Designing a minibinder against dUTP diphosphatase

The target was dUTP diphosphatase from the Terrabacteria group.

Target sequence: MREKIEVYVERCRDDVILPTYANKYDAGMDIRSCVDITIKPNETVIVPTGLKFAIPEGYEIQVRPRSGLSYKTPLRISNAPGTIDAGYRDEVGIIVTNISQTETIEIKKNDRIAQIVLQRVPEIVFREVDDVSKIGFNRGGGFGSTGKE

Starting binder: RKYLSRAERARALRRFEREHPRYAPLAARFRRLFAEADRLGDPSVLDFGQFAARELISFLRRGERGGPRERRGIRELELYARTFERMIERAAQ

Co-folded model of the target and the binder:
């Protein structure tokens, strides 16, 4: 059983459906539109979800496309993967683009338009060096970054 | 759940005009969109209006004036206004 991480969630309206895992081993939960919206060819719009998250420090939520939608429709998540930072407390909106030149996309309220994936986000601390090929495990001319062993 | 009144939206737009005067046309645009949404009474349009109002208030709370961060926030608000207009147009037919 995988590690469970608590994420606080707020519904902006009582009729918003909370995301869930559809299958036991799914990496993501489908997330839904909370409005009806039509997207004309080549348009970029924002789709509100009616959800706010309080993500614990050290994590993010990524907004990723659903593979079936990406295959079957011209709907794309414009900034995929979208990042919801641990400090973000506002309602989540999903930026989508209709890449069709001719076809209009209709999204109905409660349609599953994306997925969300919780990710651990360690903090980078840079250690600047003159030559990274000499650091650690190097697949180049020698094994090990520090030597010609 | 917080539902933003007409007075709260109007106050936010006045603050926007004061703090971001070069973008006053965007405030006027939202003022018209909120008024039309209220007139139509379409549930999805009204719900989007609430989302847009919350995002406007969030932008103001960040306090970002001038520079790239202001410009990015303005572009986001323009996307919200454009989406709002499309929803209003559909509901008005």
């Amino acid at each position: 059983m995988r590690e469970k991480i608590e994420v606080y969630v707020e519904r902006c309206r009582d009729d918003v459906i909370l995301p869930t895992y559809a299958n036991k081993y799914d990496a993501g939960m489908d997330i839904r539109s909370c409005v009806d919206i039509t997207i004309k060819p080549n348009e970029t719009v924002i789709v509100p979800t009616g959800l706010k998250f309080a993500i614990p420090e050290g994590y993010e939520i990524q907004v990723r496309p659903r593979s079936g939608l990406s295959y079957k429709t011209p709907l794309r998540i414009s900034n995929a993967p979208g990042t919801i930072d641990a400090g973000y407390r506002d309602e989540v909106g999903i930026i989508v683009t209709n890449i069709s030149q001719t076809e209009t996309i209709e999204i109905k309220k409660n349609d599953r338009i994306a997925q969300i994936v919780l990710q651990r986000v360690p903090e980078i601390v840079f250690r600047e060096v003159d030559d990274v090929s000499k650091i650690g495990f190097n697949r180049g001319g020698g094994f090990g970054s520090t030597g010609k062993e | 759940r917080k539902y933003l009144s007409r007075a709260e939206r109007a106050r936010a737009l006045r603050r926007f005009e004061r703090e971001h005067p070069r973008y006053a046309p965007l405030a006027a645009r939202f003022r018209r969109l909120f008024a039309e949404a209220d007139r139509l009474g379409d549930p999805s349009v009204l719900d989007f209006g609430q989302f847009a109002a919350r995002e406007l208030i969030s932008f103001l709370r960040r306090g970002e004036r001038g520079g790239p961060r202001e410009r990015r926030g303005i572009r986001e608000l323009e996307l919200y206004a454009r989406t709002f207009e499309r929803m209003i147009e559909r509901a008005a037919q």

All structures and outcomes here were computed predictions, not laboratory measurements.

1. The first mutant combined R1Y and F48L. Binder R1, in a loop, had touched target C12 and hydrogen-bonded to the R11 backbone, while F48, on helix 3, lay against target I46 and P48. The mutant came out behind in the prediction. It had no reliable pose, perhaps because leucine covered that hydrophobic patch less fully than a ring.

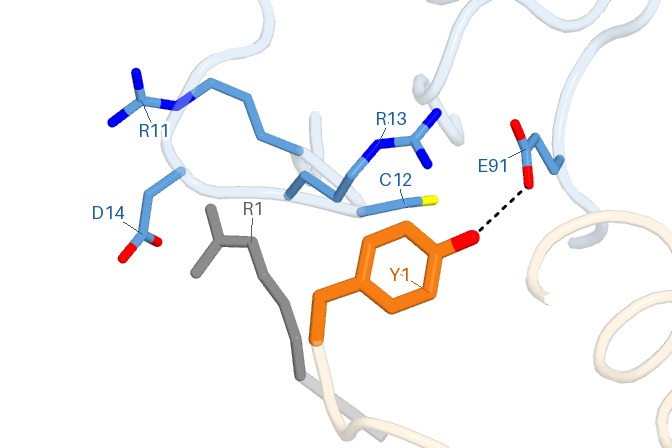
R1Y near target R11, C12 and R13, with the old side chain gray, the new one orange and target residues blue. The close-ups each come from a single predicted structure, whose polar contacts are dashed; a bond that most other predictions lack is treated as absent in the text.

2. D47L, F48A and E55D all fell on helix 3. D47 had formed a salt bridge with target R13, F48 had covered target I46 and P48, and E55 had sat near the like-charged target D90. Predicted affinity decreased sharply, and the binder could not be placed with confidence. Plausibly it had lost an ion pair and hydrophobic cover while keeping the repulsion.

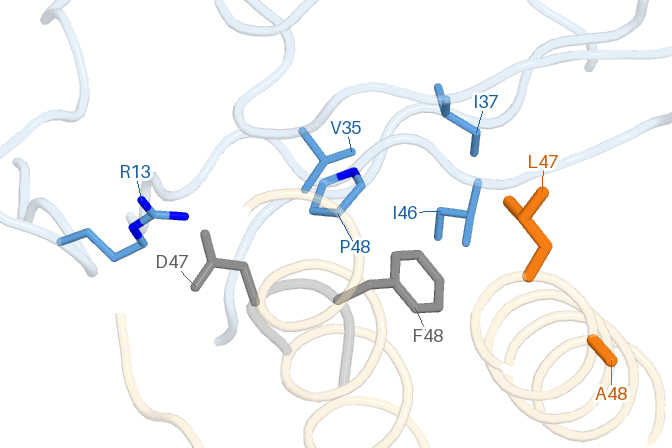
F48A and D47L with target R13, I46 and P48.

3. Next came L46R and L79F. Binder L46 had no consistent target contact, whereas L79, on helix 4, rested on target strand residues T44, V45 and I95. This mutant came out far ahead in the prediction and became the baseline. F79 kept those contacts and added target I46, while binder R46 found no steady partner. Elsewhere, binder Y3, S44 and R54 gained packing against target R13, D36 and C12, respectively. The larger ring probably covered the strand surface better, though neither swap was tested alone.

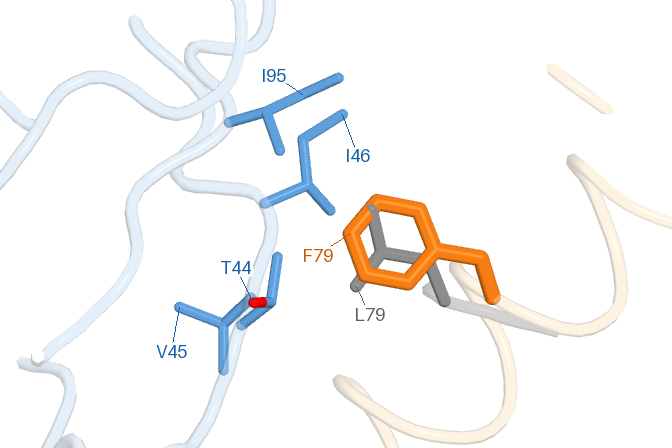
L79F with target T44, V45, I46 and I95.

4. R1Y and K2H changed loop residues with no steady contacts in the new baseline, and T83I replaced a helix 4 threonine that touched target V45 and I46 and hydrogen-bonded to the I46 backbone. The swaps were expected to hurt badly. The binder adopted a different pose, with I83 against target I46 and Y1 grazing target K109. Isoleucine lacks the hydroxyl that may have held the helix in register.

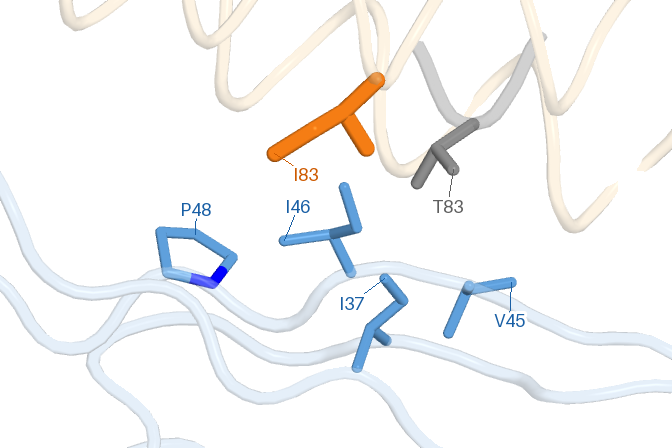
T83I beside target V45 and I46.

5. This mutant carried D47Q, F79T and R90Y. D47 had paired with target R13, and F79 had covered the strands. R90, on helix 4, had bridged to target E43, hydrogen-bonded to the target's T38 backbone and leaned on its T38 and like-charged K40. Predicted affinity fell steeply, with no dependable pose. Losing salt bridges along with the aromatic ring was the likely cost.

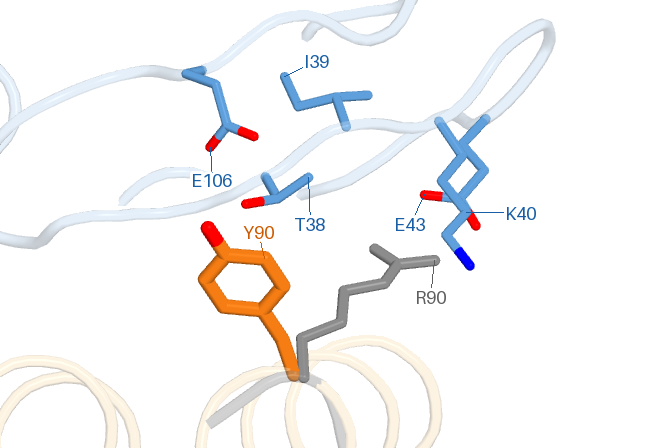
R90Y near target T38, K40 and E43.

6. K2A, D47N and R90L altered the unengaged K2 and the binder's partners for target R13 and E43. The prediction put the mutant far behind, and its placement was uncertain. Asparagine keeps roughly the shape of aspartate without its charge, and leucine cannot form an ion pair, so lost electrostatic attraction was a reasonable explanation.

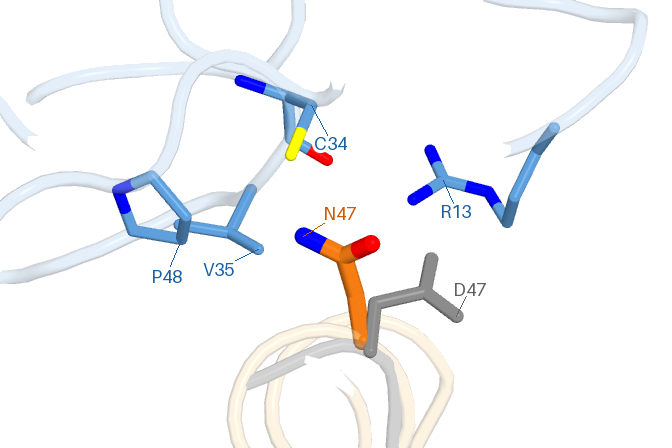
D47N with target R13, C34 and V35.

7. Y23F, E55K and E64V came together. Binder Y23 and E64 were loop residues without steady target contacts, and E55 faced target D90. Predicted affinity increased greatly, and all three swaps entered the baseline. K55 packed against target D90, formed a salt bridge with it, and hydrogen-bonded to target Y88 and the E91 backbone. Turning repulsion into attraction was the likeliest reason, although F23 and V64, still without steady contacts, could have contributed indirectly.

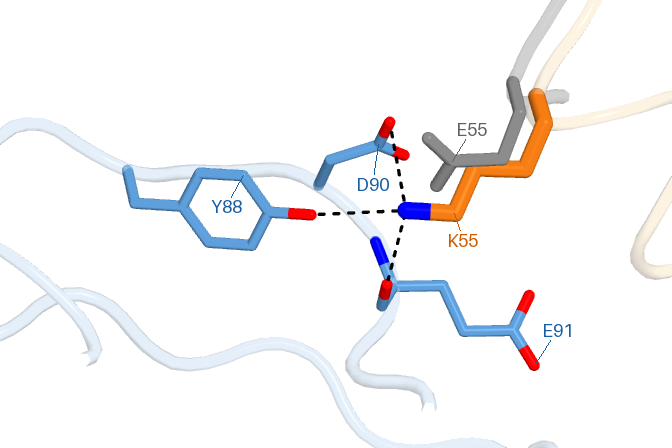
E55K with target Y88, D90 and E91.

8. F51T and M87L changed both interface helices. F51 had lain across target I46, P48 and E91, and M87 against target V35 and I37. The pair was expected to hurt considerably. No trustworthy pose emerged, possibly because the shorter, branched side chains could not reach across this largely hydrophobic surface.

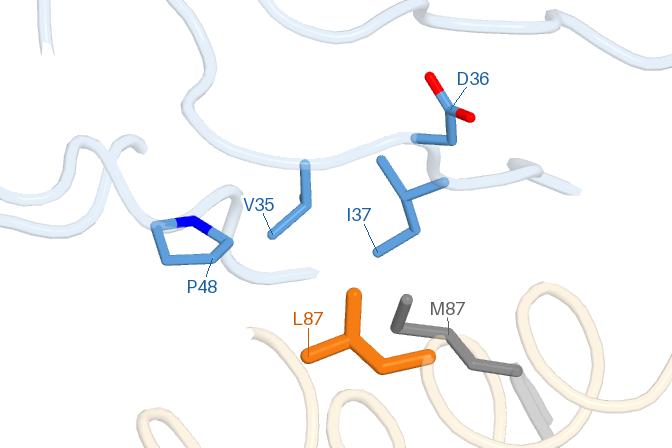
M87L beside target V35 and I37.

9. S44T and F48Y followed. S44, on helix 3, had nestled against target V35 and D36 and hydrogen-bonded to the D36 backbone, while F48 covered target I46 and P48. The mutant finished far behind in the prediction. T44 kept only the packing on D36. Y48 still touched P48 but traded packing on I46 for a hydrogen bond to its backbone, a bond that binder T83 lost. Binder D47 and F79 also lost packing on target R13 and I95, respectively. The added methyl and hydroxyl may have disturbed a close fit.

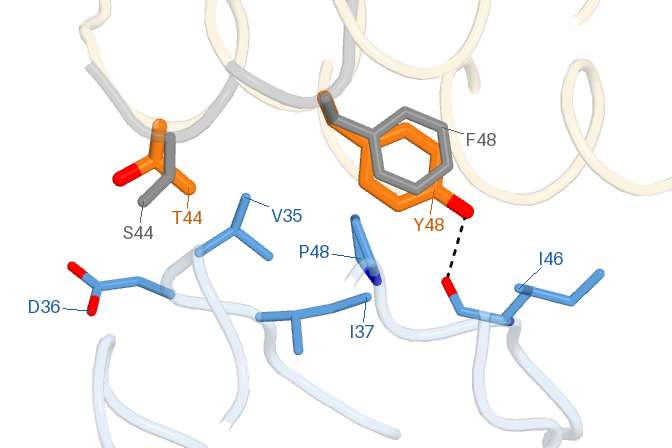
F48Y and S44T with target V35, D36, I46 and P48.

10. The next swaps were R1H, F51Y and K55H. In this baseline R1 paired with target D14, F51 touched target I46, P48 and E91, and K55 engaged target Y88, D90 and E91. Predicted affinity dropped markedly. H1 hydrogen-bonded to target E10 and touched C12, Y51 lost target I46, and H55 merely rested on target D90. Binder R90 also lost its bond to target T38 and its contact with K40. Histidine, short and mostly neutral, probably could not stand in for either charged residue.

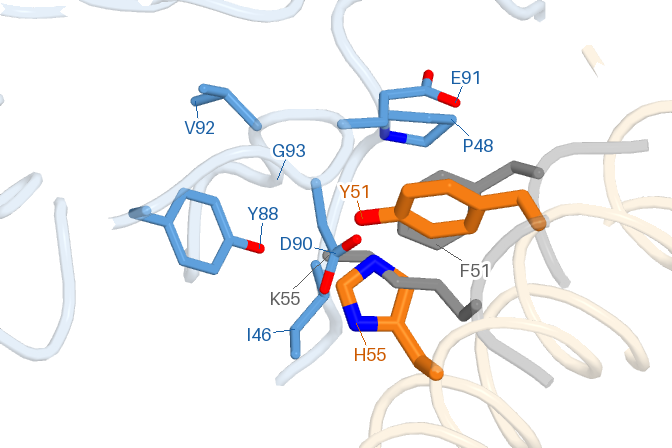
F51Y and K55H with target I46, P48, Y88, D90 and E91.

11. R1H, F48A and S58D replaced the partner of target D14, the ring over target I46 and P48, and a helix 3 serine hydrogen-bonded to target D90. Together they were expected to hurt severely. The pose was unresolved, but alanine would presumably leave a hydrophobic gap, and aspartate would put a negative charge beside D90.

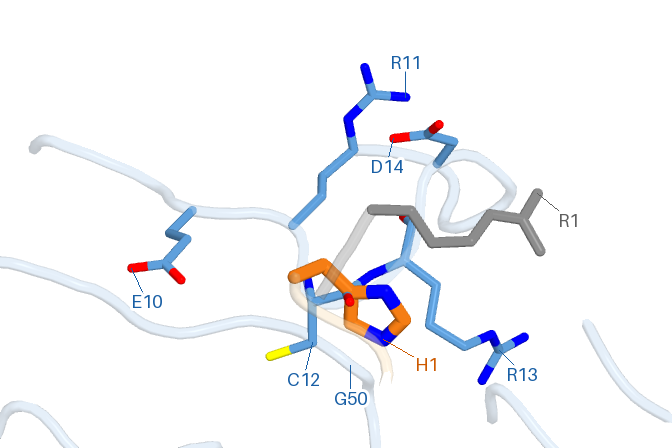
R1H near target E10, C12 and D14.

12. S44P, R54W and R90K changed the serine bonded to target D36, a helix 3 arginine paired with target E91, and the arginine spanning target T38, K40 and E43. Modelled affinity decreased greatly, with no convincing pose. Proline cannot donate a hydrogen bond, tryptophan carries no charge, and lysine bonds less extensively than arginine, so any of them could have mattered.

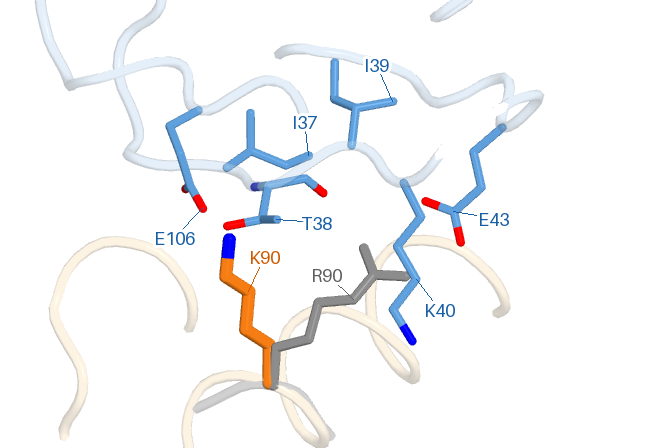
R90K with target T38, K40 and E43.

13. K2V accompanied R90T. Binder K2 had no steady partner, while R90 held target T38 and E43. This mutant came out far behind in the prediction and could not be reliably positioned. Suspicion fell mainly on R90T, since threonine is short and uncharged, though an effect of K2V was not excluded.

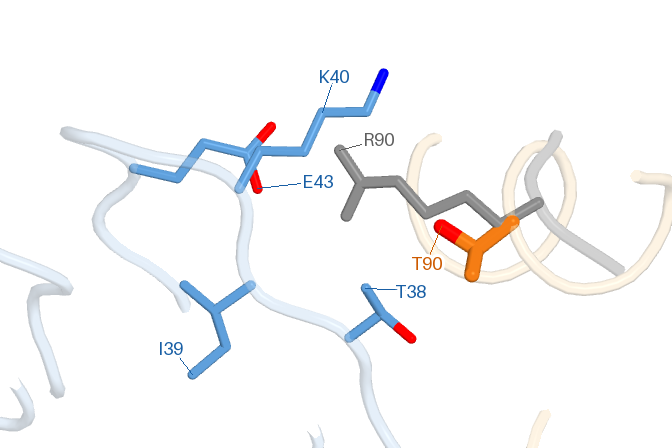
R90T beside target T38, K40 and E43.

14. F79M and T83F sat a turn apart on helix 4. F79 had covered target T44, V45, I46 and I95, and T83 had bonded to the target's I46 backbone. Predicted affinity decreased substantially, leaving no clear binding mode. A bulky ring at 83 may have crowded the strand, while flexible methionine offered less flat surface at 79.

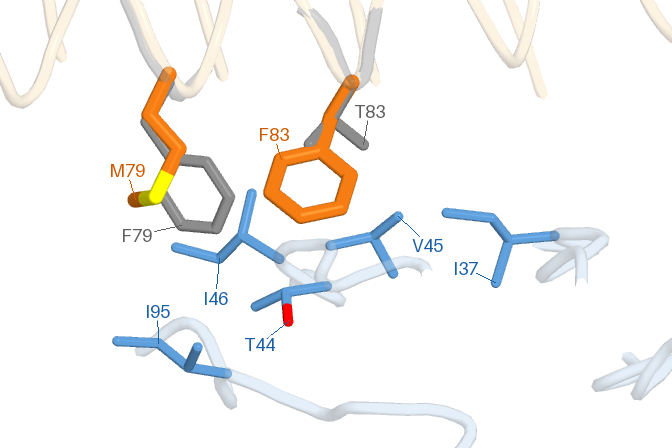
T83F and F79M with target T44, V45, I46 and I95.

15. S44M and S58H replaced serines that hydrogen-bonded to the target's D36 backbone and to its D90, respectively. The swaps were expected to hurt a great deal. There was no credible pose to explain why, but larger side chains may not have fitted where helix 3 approached the target.

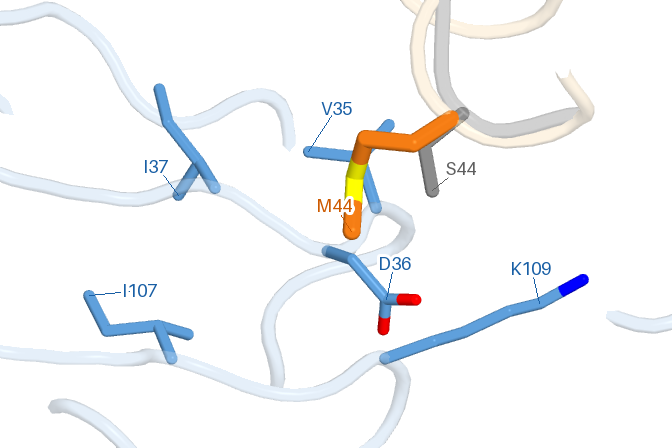
S44M near target V35, D36 and I37.

16. S44I, D47Y and F79I altered the binder's contacts with target D36, R13 and the strands around I95. The prediction left this mutant far behind. In a shifted pose, I44 touched target V35, Y47 spread over target C12, R13, C34 and P48 and hydrogen-bonded to E91, and I79 missed target I95. Binder R54 gained a salt bridge to target D90, and binder R82 reached target E43 and T44. However, F48 and F51 both left target I46, and K55 stopped packing against target D90. The new contacts apparently could not repay the lost packing and the R13 salt bridge.

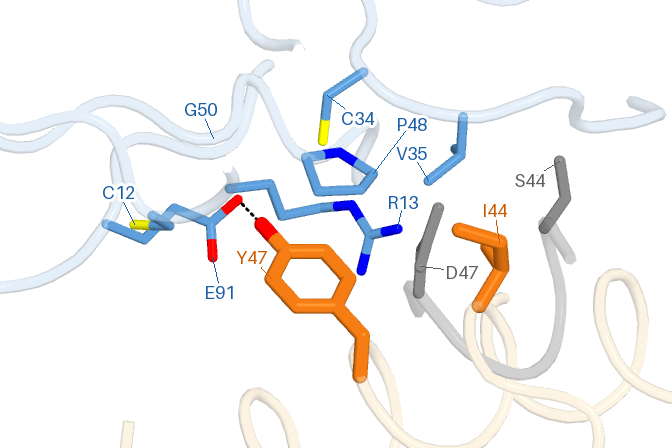
D47Y and S44I with target R13, V35, P48 and E91.

The best design was mutant 7, which carried Y23F, L46R, E55K, E64V and L79F and came out far ahead of the start in the prediction.

Final binder: RKYLSRAERARALRRFEREHPRFAPLAARFRRLFAEADRLGDPSVRDFGQFAARKLISFLRRGVRGGPRERRGIRELEFYARTFERMIERAAQ

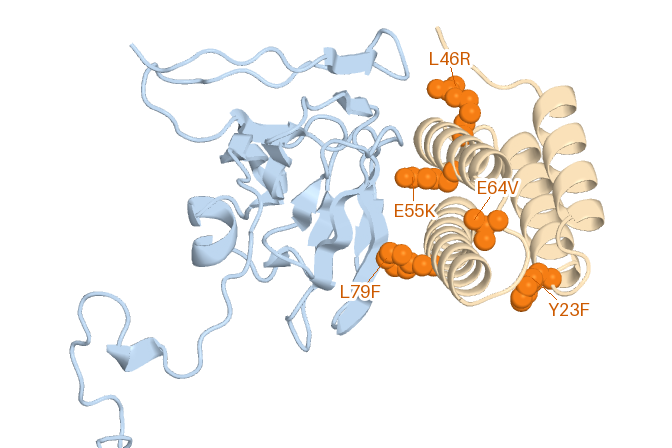
The final complex, with the target pale blue, the binder pale orange and side chains that differ from the start as orange spheres.

The predictions favored a hydrophobic center built around target I46: phenylalanines at binder positions 48, 51 and 79, supported by Y80, with M87 over target V35 and I37. Small hydroxyl side chains suited binder positions 44, 83 and 58, bonding to the target's D36 backbone, I46 backbone and D90, respectively. Around the rim they favored complementary charges, with binder D47 against target R13, binder R1, R54 and K55 against target D14, E91 and D90, and binder R86 and R90 against target E43.

They disfavored mutants that shrank or hydroxylated the central rings, enlarged the small hydrogen-bonding residues, removed salt bridges or left an acid facing target D90. Because every mutant combined swaps, these preferences for individual positions remained inferences.